The target was the bacterial protein AzlB.

Target sequence: MDISVSLLDKKDLALLRYLQQDGRVSSLKLSQDLDVSPASAWRRLKRLEDEAFIEGYQAVVNRRKVGFGVMAFVRLVCSQHSEAATRDFEDRINANPYVLSCHNITGEADFLLQVVARDLDHYSLFIEKELRKLPGILSINSSISLREVKKTHPLPV

Starting minibinder sequence: RSLFDILRELVRRFAKDPAARKEYLEVLDEFEAEFEEDGDLSEAEMASFLEFFFEYVEAYEEQLRQ

Predicted starting complex, target first:
């Protein structure tokens, strides 16, 4: 919220913009393009990392080239559960490497999952073996991504 | 003898391009001034600084070769 934004100045935001485009950008280029001394760049970067404005650095992998031909969005409607049952569901979802994200959402569905699979057979098996077997699932609504019109965009800081 | 004095000696000995040598010494001066305001470096701060400084030097040397 506004507290996090008030802790960041214009140079901090520019640094975040650069790093979201290329996490391997050199300290020299950062210093030159942001017009800050190397010491200032170092201190800003260290603070952004230590305070978790930057949560990490990760490669962005082309899923199709590495064999994940299916991406789907799955809406789950769940019956009401105890806190223990809810935690067990979330633990199972978090442990499944084919679930890329899971959000507790507003509206008619309770959870929205982003899922990858190698092909439709693999995806079908995932639905039947991993999702339908979860206790308390009332419905599963699956939408397979046909074309990625826009991939995840960097945050517009 | 401070860490920065040691680093300056290394820069003078091994940075062969005069403009690069001047740049690295100025960068070390800037870092030293920053750390004087914050006191002594922790082990983690020292490691972070050394990694950053030598990466800066490496990037600058690569730029010179192009």
């Amino acid at each position: 919220m506004d507290i996090s934004v008030s802790l960041l100045d214009k140079k901090d935001l520019a640094l975040l913009r650069y790093l979201q485009q290329d996490g391997r950008v050199s300290s020299l280029k950062l210093s030159q393009d942001l017009d800050v001394s190397p010491a200032s760049a170092w201190r800003r970067l260290k603070r952004l990392e230590d305070e978790a404005f930057i949560e990490g650095y990760q490669a962005v992998v082309n899923r199709r080239k590495v064999g994940f031909g299916v991406m789907a969005f799955v809406r789950l409607v769940c019956s009401q559960h105890s806190e223990a049952a809810t935690r067990d569901f979330e633990d199972r979802i978090n442990a499944n490497p084919y679930v890329l994200s899971c959000h507790n959402i507003t509206g008619e569905a309770d959870f929205l999952l982003q899922v990858v699979a190698r092909d439709l057979d693999h995806y079908s098996l995932f639905i039947e073996k991993e999702l339908r077997k979860l206790p308390g699932i009332l419905s599963i609504n699956s939408s397979i991504s046909l074309r990625e019109v826009k991939k995840t965009h960097p945050l517009p800081v | 003898r401070s860490l920065f004095d040691i680093l300056r000696e290394l820069v003078r000995r091994f940075a062969k391009d005069p403009a690069a040598r001047k740049e690295y010494l100025e960068v070390l001066d800037e870092f030293e001034a920053e750390f004087e305001e914050d006191g002594d470096l922790s082990e983690a701060e020292m490691a972070s600084f050394l990694e950053f400084f030598f990466e800066y030097v490496e990037a600058y040397e690569e730029q010179l070769r192009q």

Every structure and outcome here came from computation, and none was measured in an experiment.

## Step 1: Positions 35, 52, 56 and 59

We begin with four binder mutations: phenylalanine 35 to glutamate, phenylalanine 52 to glutamate, tyrosine 56 to serine and alanine 59 to isoleucine. Together they were computed to be strongly unfavorable, and the model could not place the binder reliably.

In the starting design, our first parent sequence, Phe35 had rested on the target's Trp42. Phe52 had spanned the target's Ser27, Pro38, Ala41 and Trp42, while Tyr56 covered Ser27, Leu28 and Pro38. Replacing those rings with charged or small polar groups probably left this largely nonpolar surface poorly covered.

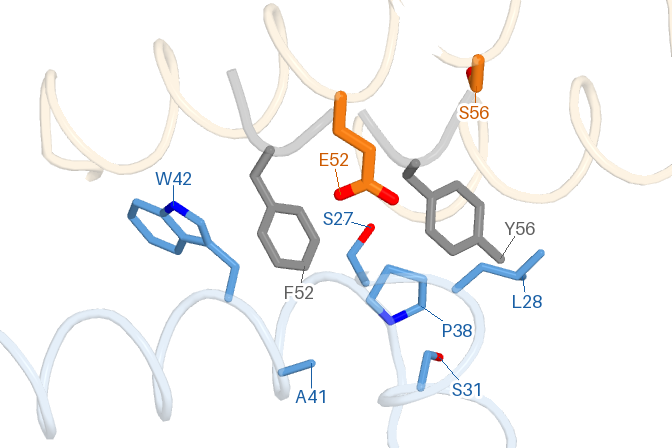
Phenylalanine 52 to glutamate and tyrosine 56 to serine, laid onto the parent's pose near target Ser27, Leu28, Pro38 and Trp42, with old side chains gray, new ones orange and target residues blue. In every panel, a dashed line is a polar contact in that particular model; the text counts only contacts that most of the models share.

## Step 2: Positions 45 and 49

Glutamate 45 to lysine, with phenylalanine 49 to methionine, was computed to be about neutral, so the parent stayed. The lysine lay against the target's Trp42, where the glutamate had met Lys46. Methionine, also hydrophobic, kept the phenylalanine's contact with Trp42. The binder's Asp38 lost its salt bridge to the target's Arg43 at no evident net cost.

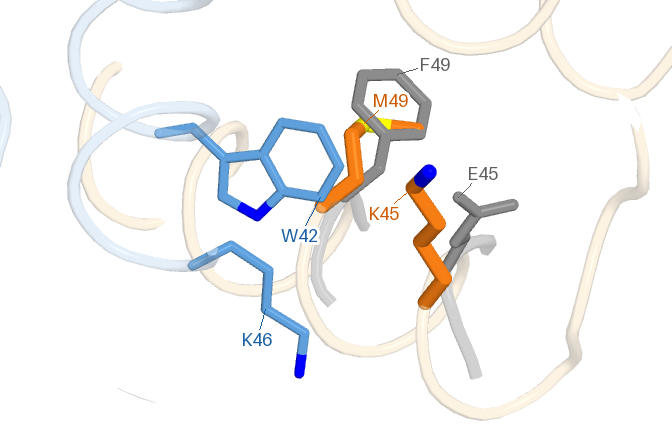
Glutamate 45 to lysine and phenylalanine 49 to methionine, with target Trp42 and Lys46.

## Step 3: Positions 49 and 63

Next came phenylalanine 49 to glycine and glutamine 63 to lysine, which made little computed difference and were set aside. Gly49 hardly reached the target's Trp42, and Lys63 gave up the target's Leu28 for a glancing contact with Gln32. Apparently neither original side chain was essential.

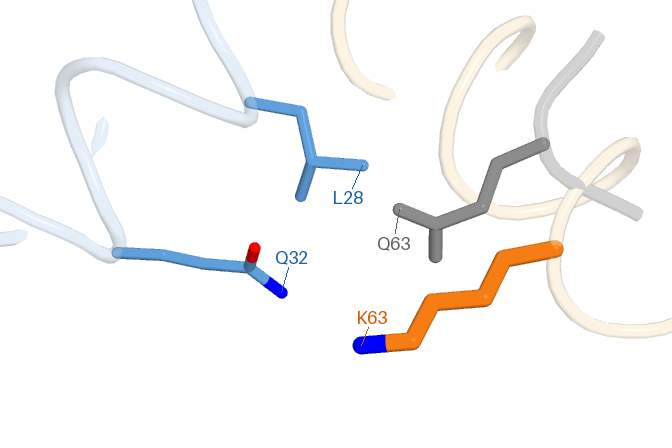
Glutamine 63 to lysine, with target Leu28 and Gln32.

## Step 4: Positions 35, 49, 52 and 59

This step combined phenylalanine 35 to tryptophan, phenylalanine 49 to alanine, phenylalanine 52 to leucine and alanine 59 to leucine. The result was computed to be highly unfavorable, with no trustworthy placement of the binder.

All three phenylalanines had touched the target's Trp42. Since position 49 had just tolerated glycine, suspicion fell more on the lost ring at 52, or on added bulk at 35 and 59.

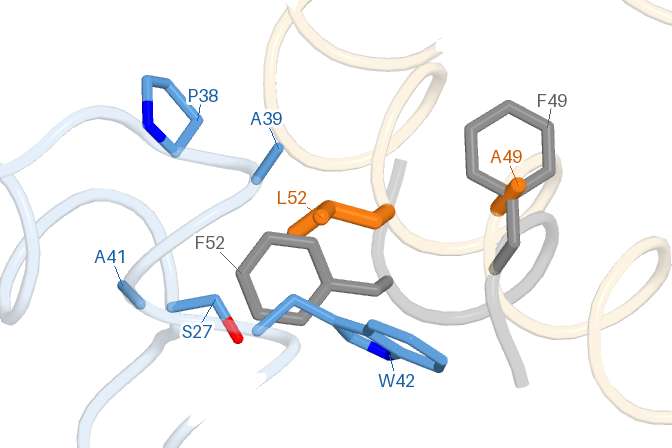
Phenylalanine 52 to leucine and phenylalanine 49 to alanine, with target Ser27, Pro38 and Trp42.

## Step 5: Positions 31, 48, 52 and 56

For phenylalanine 31 to methionine, serine 48 to isoleucine, phenylalanine 52 to valine and tyrosine 56 to phenylalanine, the computed outcome was very unfavorable. The binding pose became uncertain.

The binder's Phe31 and Phe52 had both contacted the target's Pro38 and Trp42, and its Ser48 had hydrogen-bonded to that tryptophan. Isoleucine's side chain cannot make that bond, and valine is much shorter than phenylalanine, so several losses may have added up.

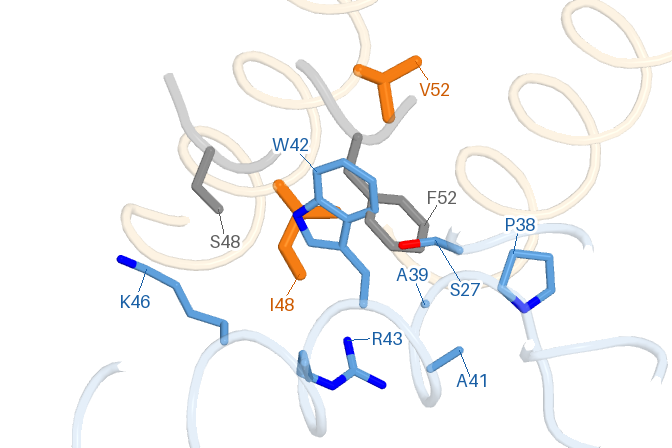
Phenylalanine 52 to valine and serine 48 to isoleucine, with target Pro38, Ala41 and Trp42.

## Step 6: Positions 31 and 49

Phenylalanine 31 to tyrosine and phenylalanine 49 to leucine were computed to be unfavorable, and the model settled on no dependable pose. Phe31 had sat against the target's Pro38, Ala39 and Trp42, where an extra hydroxyl might lack room or a polar partner. Position 49 had been forgiving, which made the tyrosine the likelier cause.

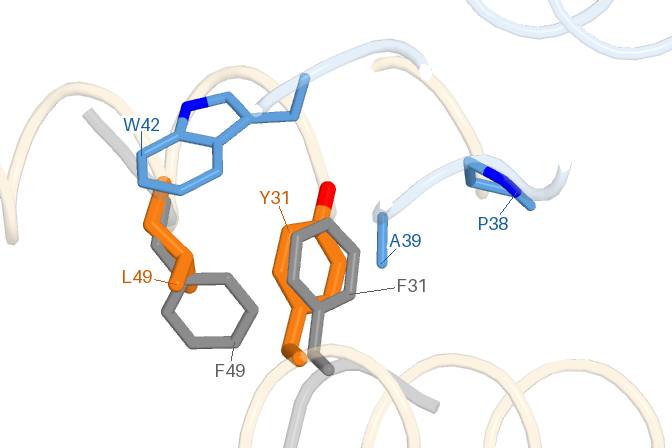
Phenylalanine 31 to tyrosine and phenylalanine 49 to leucine, with target Pro38, Ala39 and Trp42.

## Step 7: Positions 27, 30, 38 and 59

Here the mutations were valine 27 to isoleucine, glutamate 30 to proline, aspartate 38 to glutamate and alanine 59 to valine. The set was computed to be unfavorable.

Ile27 still met the target's Pro38, and Val59 reached the target's Ser26 as well as Leu28. Glu38, however, lost the salt bridge to the target's Arg43. That loss had been tolerated in step 2, so a better suspect was Pro30, which lacks the backbone hydrogen that a helix needs there.

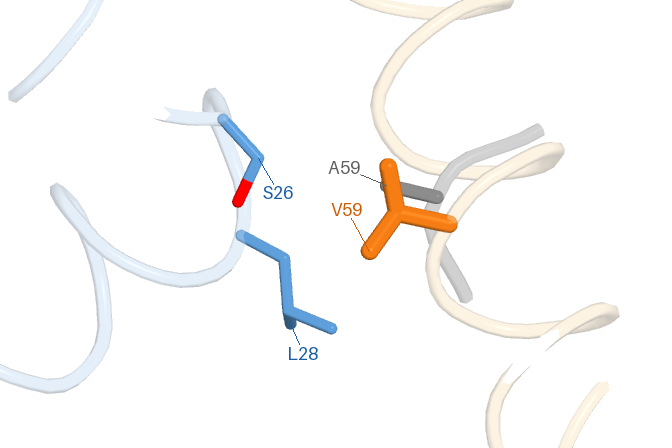
Alanine 59 to valine, with target Ser26 and Leu28.

## Step 8: Positions 34 and 49

Glutamate 34 to leucine, paired with phenylalanine 49 to methionine, was computed to be favorable, and both entered the parent sequence.

Glu34 had touched the target's Ala39 and formed a salt bridge with Arg43. Leucine lay against both residues without that charge pairing, which is plausible because arginine has a nonpolar stem and exposed salt bridges often contribute little. Met49 stayed on the target's Trp42. Its part in the neutral step 2 hinted that the leucine mattered more, though leucine was never tested alone.

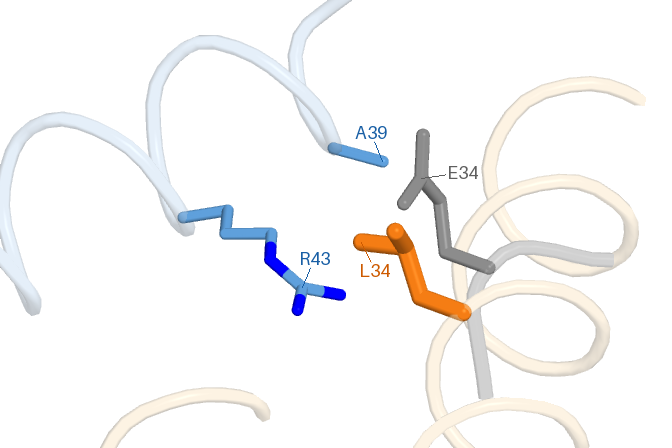
Glutamate 34 to leucine, with target Ala39 and Arg43.

## Step 9: Positions 23, 38, 45 and 56

Glutamate 23 to leucine, aspartate 38 to glutamate, glutamate 45 to tyrosine and tyrosine 56 to leucine were together computed to be unfavorable.

Tyr45 added contact with the target's Trp42 and a hydrogen bond to Asp50. Meanwhile, Leu56 no longer lay against the target's Ser27, although its backbone bond survived, and Glu38 again let go of the target's Arg43. The binder's Phe35 and Gln63 also lost their contacts. These losses may have outweighed the gains.

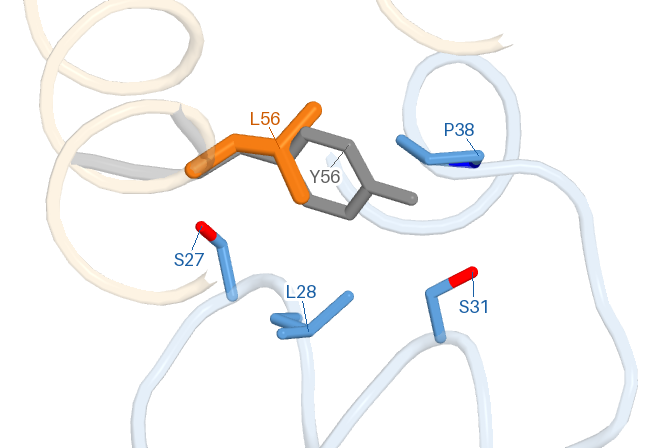
Tyrosine 56 to leucine, with target Ser27, Leu28 and Pro38.

## Step 10: Positions 41 and 55

With leucine 41 to tyrosine and glutamate 55 to aspartate, the computed outcome was favorable, and this variant became the parent sequence.

The shorter Asp55 kept the hydrogen bonds to the side chain and backbone of the target's Ser27, and now rested against that residue instead of Ser26. In the binder's loop, Tyr41 grazed the target's Trp42, where leucine had made no lasting contact. The binder's Phe52 also reached the target's Leu45 and took over from Tyr56 in forming a backbone hydrogen bond with Ser27. A snugger fit may explain the gain.

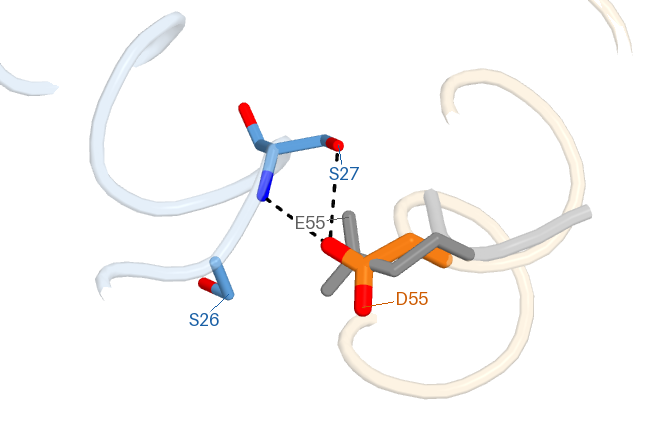
Glutamate 55 to aspartate, with target Ser26 and Ser27.

## Step 11: Positions 30 and 40

Glutamate 30 to aspartate and aspartate 40 to glycine were computed to be roughly neutral and were not retained. In this parent, Glu30 hydrogen-bonded to the target's Ser37, which the shorter aspartate only brushed. The binder's Phe31 regained a contact with the target's Pro38, lost in step 8, perhaps compensating. Position 40 stayed off the interface.

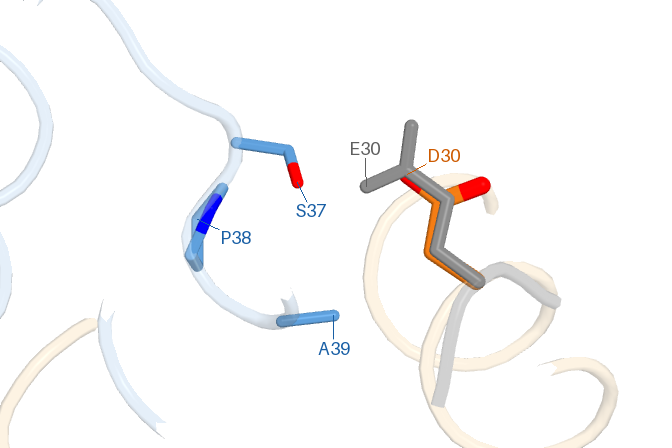
Glutamate 30 to aspartate, with target Ser37, Pro38 and Ala39.

## Step 12: Positions 30 and 43

Glutamate 30 to aspartate returned, now with glutamate 43 to alanine, and again the computed outcome hardly moved. The bond to the target's Ser37 was traded for the same Phe31 contact, and binder position 43 had no stable partner on the target in either form.

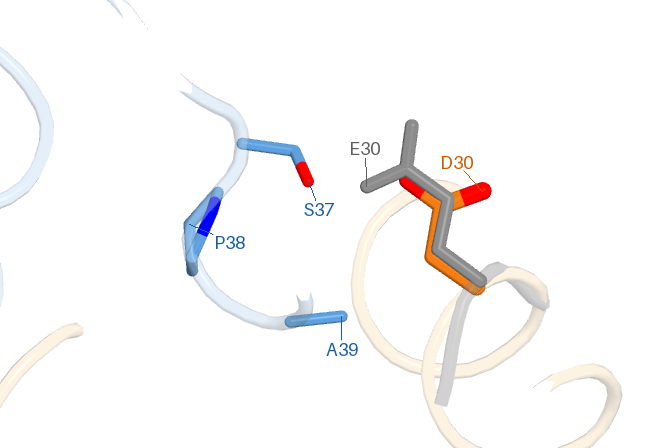
Glutamate 30 to aspartate beside target Ser37, Pro38 and Ala39.

## Step 13: Positions 23 and 30

Glutamate 23 to arginine with glutamate 30 to aspartate was likewise computed to be neutral, leaving the parent in place. Arg23 only skimmed the target's Pro38, and Asp30 behaved as before. The hydrogen bond to the target's Ser37 therefore looked dispensable.

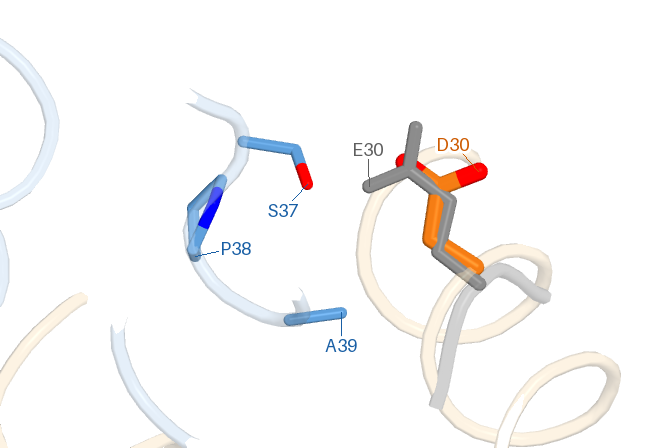
Target Ser37, Pro38 and Ala39 around the mutation of glutamate 30 to aspartate.

## Step 14: Positions 30 and 56

Glutamate 30 to isoleucine and tyrosine 56 to methionine were computed to be severely unfavorable, and the binder's position became unresolved. Losing the bond to the target's Ser37 seemed too small an explanation. More plausibly, flexible methionine could not replace a flat ring across the target's Ser27, Leu28 and Pro38, although the branched isoleucine may have contributed.

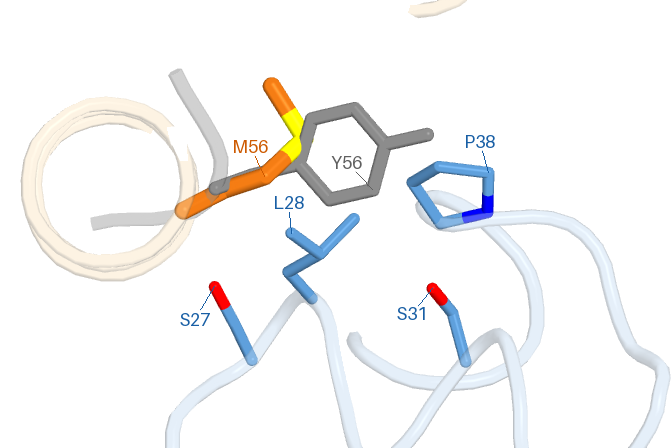
Tyrosine 56 to methionine, with target Ser27, Leu28 and Pro38.

## Step 15: Positions 35 and 60

Phenylalanine 35 to glutamate and tyrosine 60 to phenylalanine produced essentially no computed change, and neither was kept. Glu35 left the target's Trp42, and Phe60 retained only a faint contact with the target's Leu28. Both positions seemed secondary, suggesting that Glu35 was not the main problem in step 1, though the parent had since changed.

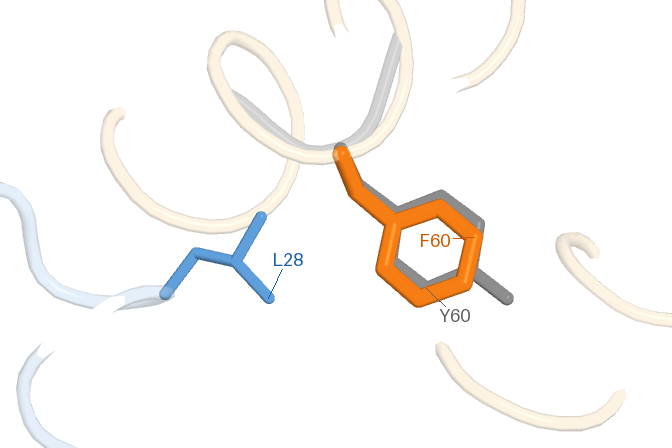
Tyrosine 60 to phenylalanine, with target Leu28.

## Step 16: Positions 27 and 30

The pair valine 27 to lysine and glutamate 30 to methionine was computed to be unfavorable. Lys27 still contacted the target's Pro38, while Met30 could not keep the bond to the target's Ser37. The contacts did not clearly explain the result, though a charge beside the nonpolar proline may have been costly.

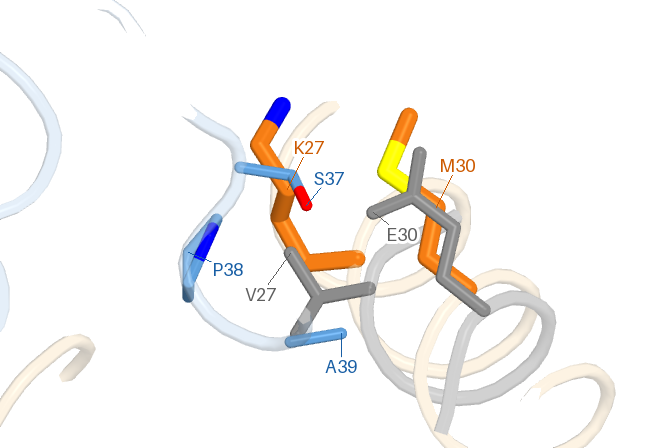
Glutamate 30 to methionine and valine 27 to lysine, with target Ser37, Pro38 and Ala39.

## Step 17: Positions 45, 47, 58 and 63

Then came glutamate 45 to aspartate, alanine 47 to glycine, glutamate 58 to arginine and glutamine 63 to methionine. These were computed to be favorable, and all four passed into the parent sequence.

Glu45 had simply lain against the target's Lys46. Asp45 formed a salt bridge with it and touched Trp42, while remaining near the like-charged Asp50. The binder's Tyr41 also reached Lys46. Met63 offered the target's Leu28 a more hydrophobic neighbor than glutamine, Arg58 just grazed the target's Ser26, and Gly47 made no lasting contact. The changes around Lys46 and Leu28 were plausible contributors, but none was isolated.

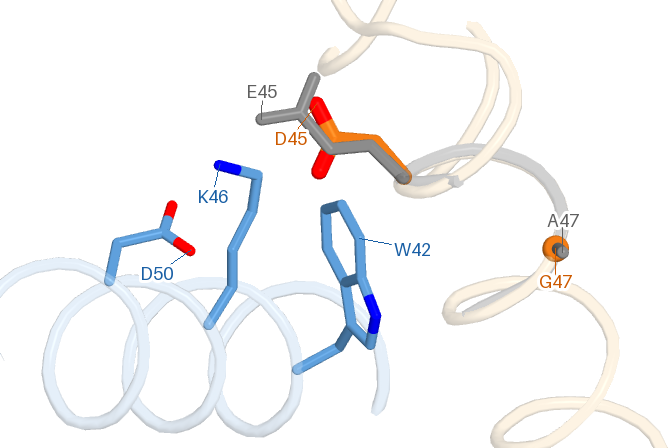
Glutamate 45 to aspartate and alanine 47 to glycine, with target Trp42, Lys46 and Asp50.

## Step 18: Positions 52 and 56

Phenylalanine 52 to isoleucine, with tyrosine 56 to phenylalanine, was computed to be sharply unfavorable, so the parent stood.

Phe56 preserved the tyrosine's contacts. Ile52 kept Trp42 and the backbone bond to Ser27, but no longer covered the target's Ser27, Pro38, Ala41 or Leu45. That pointed to the missing ring at 52, although a role for the tyrosine's hydroxyl could not be excluded.

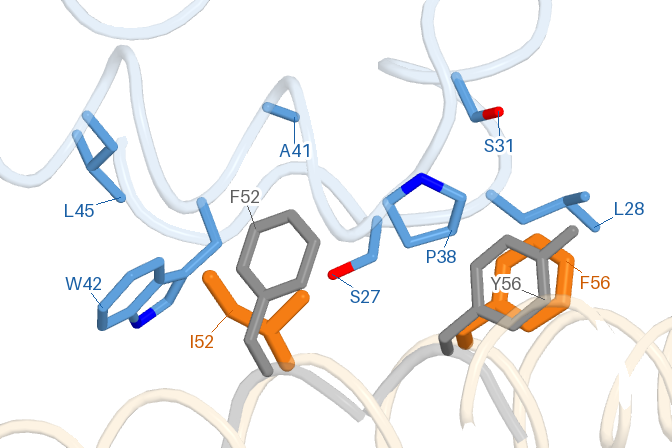
Phenylalanine 52 to isoleucine and tyrosine 56 to phenylalanine, with target Ser27, Leu28, Pro38, Ala41, Trp42 and Leu45.

## The design and its interface

The best design came from step 17 and carried the mutations of steps 8, 10 and 17. It was computed to be far more favorable than the start, with a confidently predicted interface.

Final sequence: RSLFDILRELVRRFAKDPAARKEYLEVLDEFEALFEEDGDYSEADMGSMLEFFFDYVRAYEEMLRQ

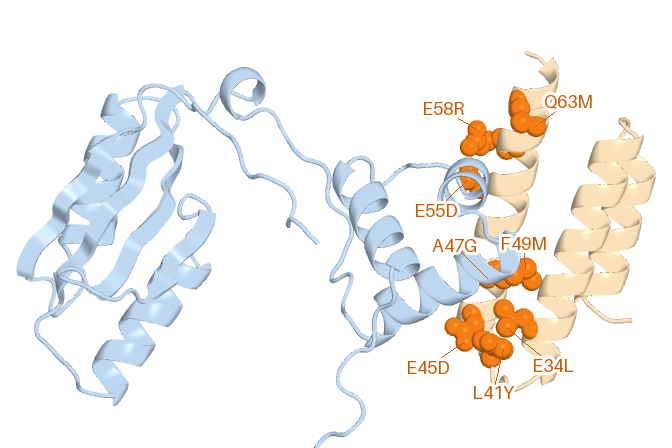
The whole final complex, with the target pale blue, the binder pale orange and side chains that differ from the start as orange spheres.

So what did AzlB want? Above all, the predictions favored aromatic coverage of its Pro38, Trp42 and Leu28, supplied by the binder's Phe31, Phe52 and Tyr56. Every variant that altered one of those three was unfavorable, although each also carried other mutations.

Around that core, the favored design placed small polar side chains where they could hydrogen-bond: Ser48 to the target's Trp42, and Asp55 to the target's Ser27. It paired Asp45 with the target's Lys46, with Tyr41 alongside. Its hydrophobic Val27, Leu34 and Met63 met the target's Pro38, Arg43 and Leu28, respectively. Binder positions 35, 49 and 60 were more forgiving, and the salt bridges to Arg43 appeared optional.

The predictions argued against nonaromatic residues at binder positions 52 and 56, and against altering Phe31. More tentatively, they discouraged a charge at 27, proline or a large hydrophobic residue at 30, and anything bulkier than alanine at 59.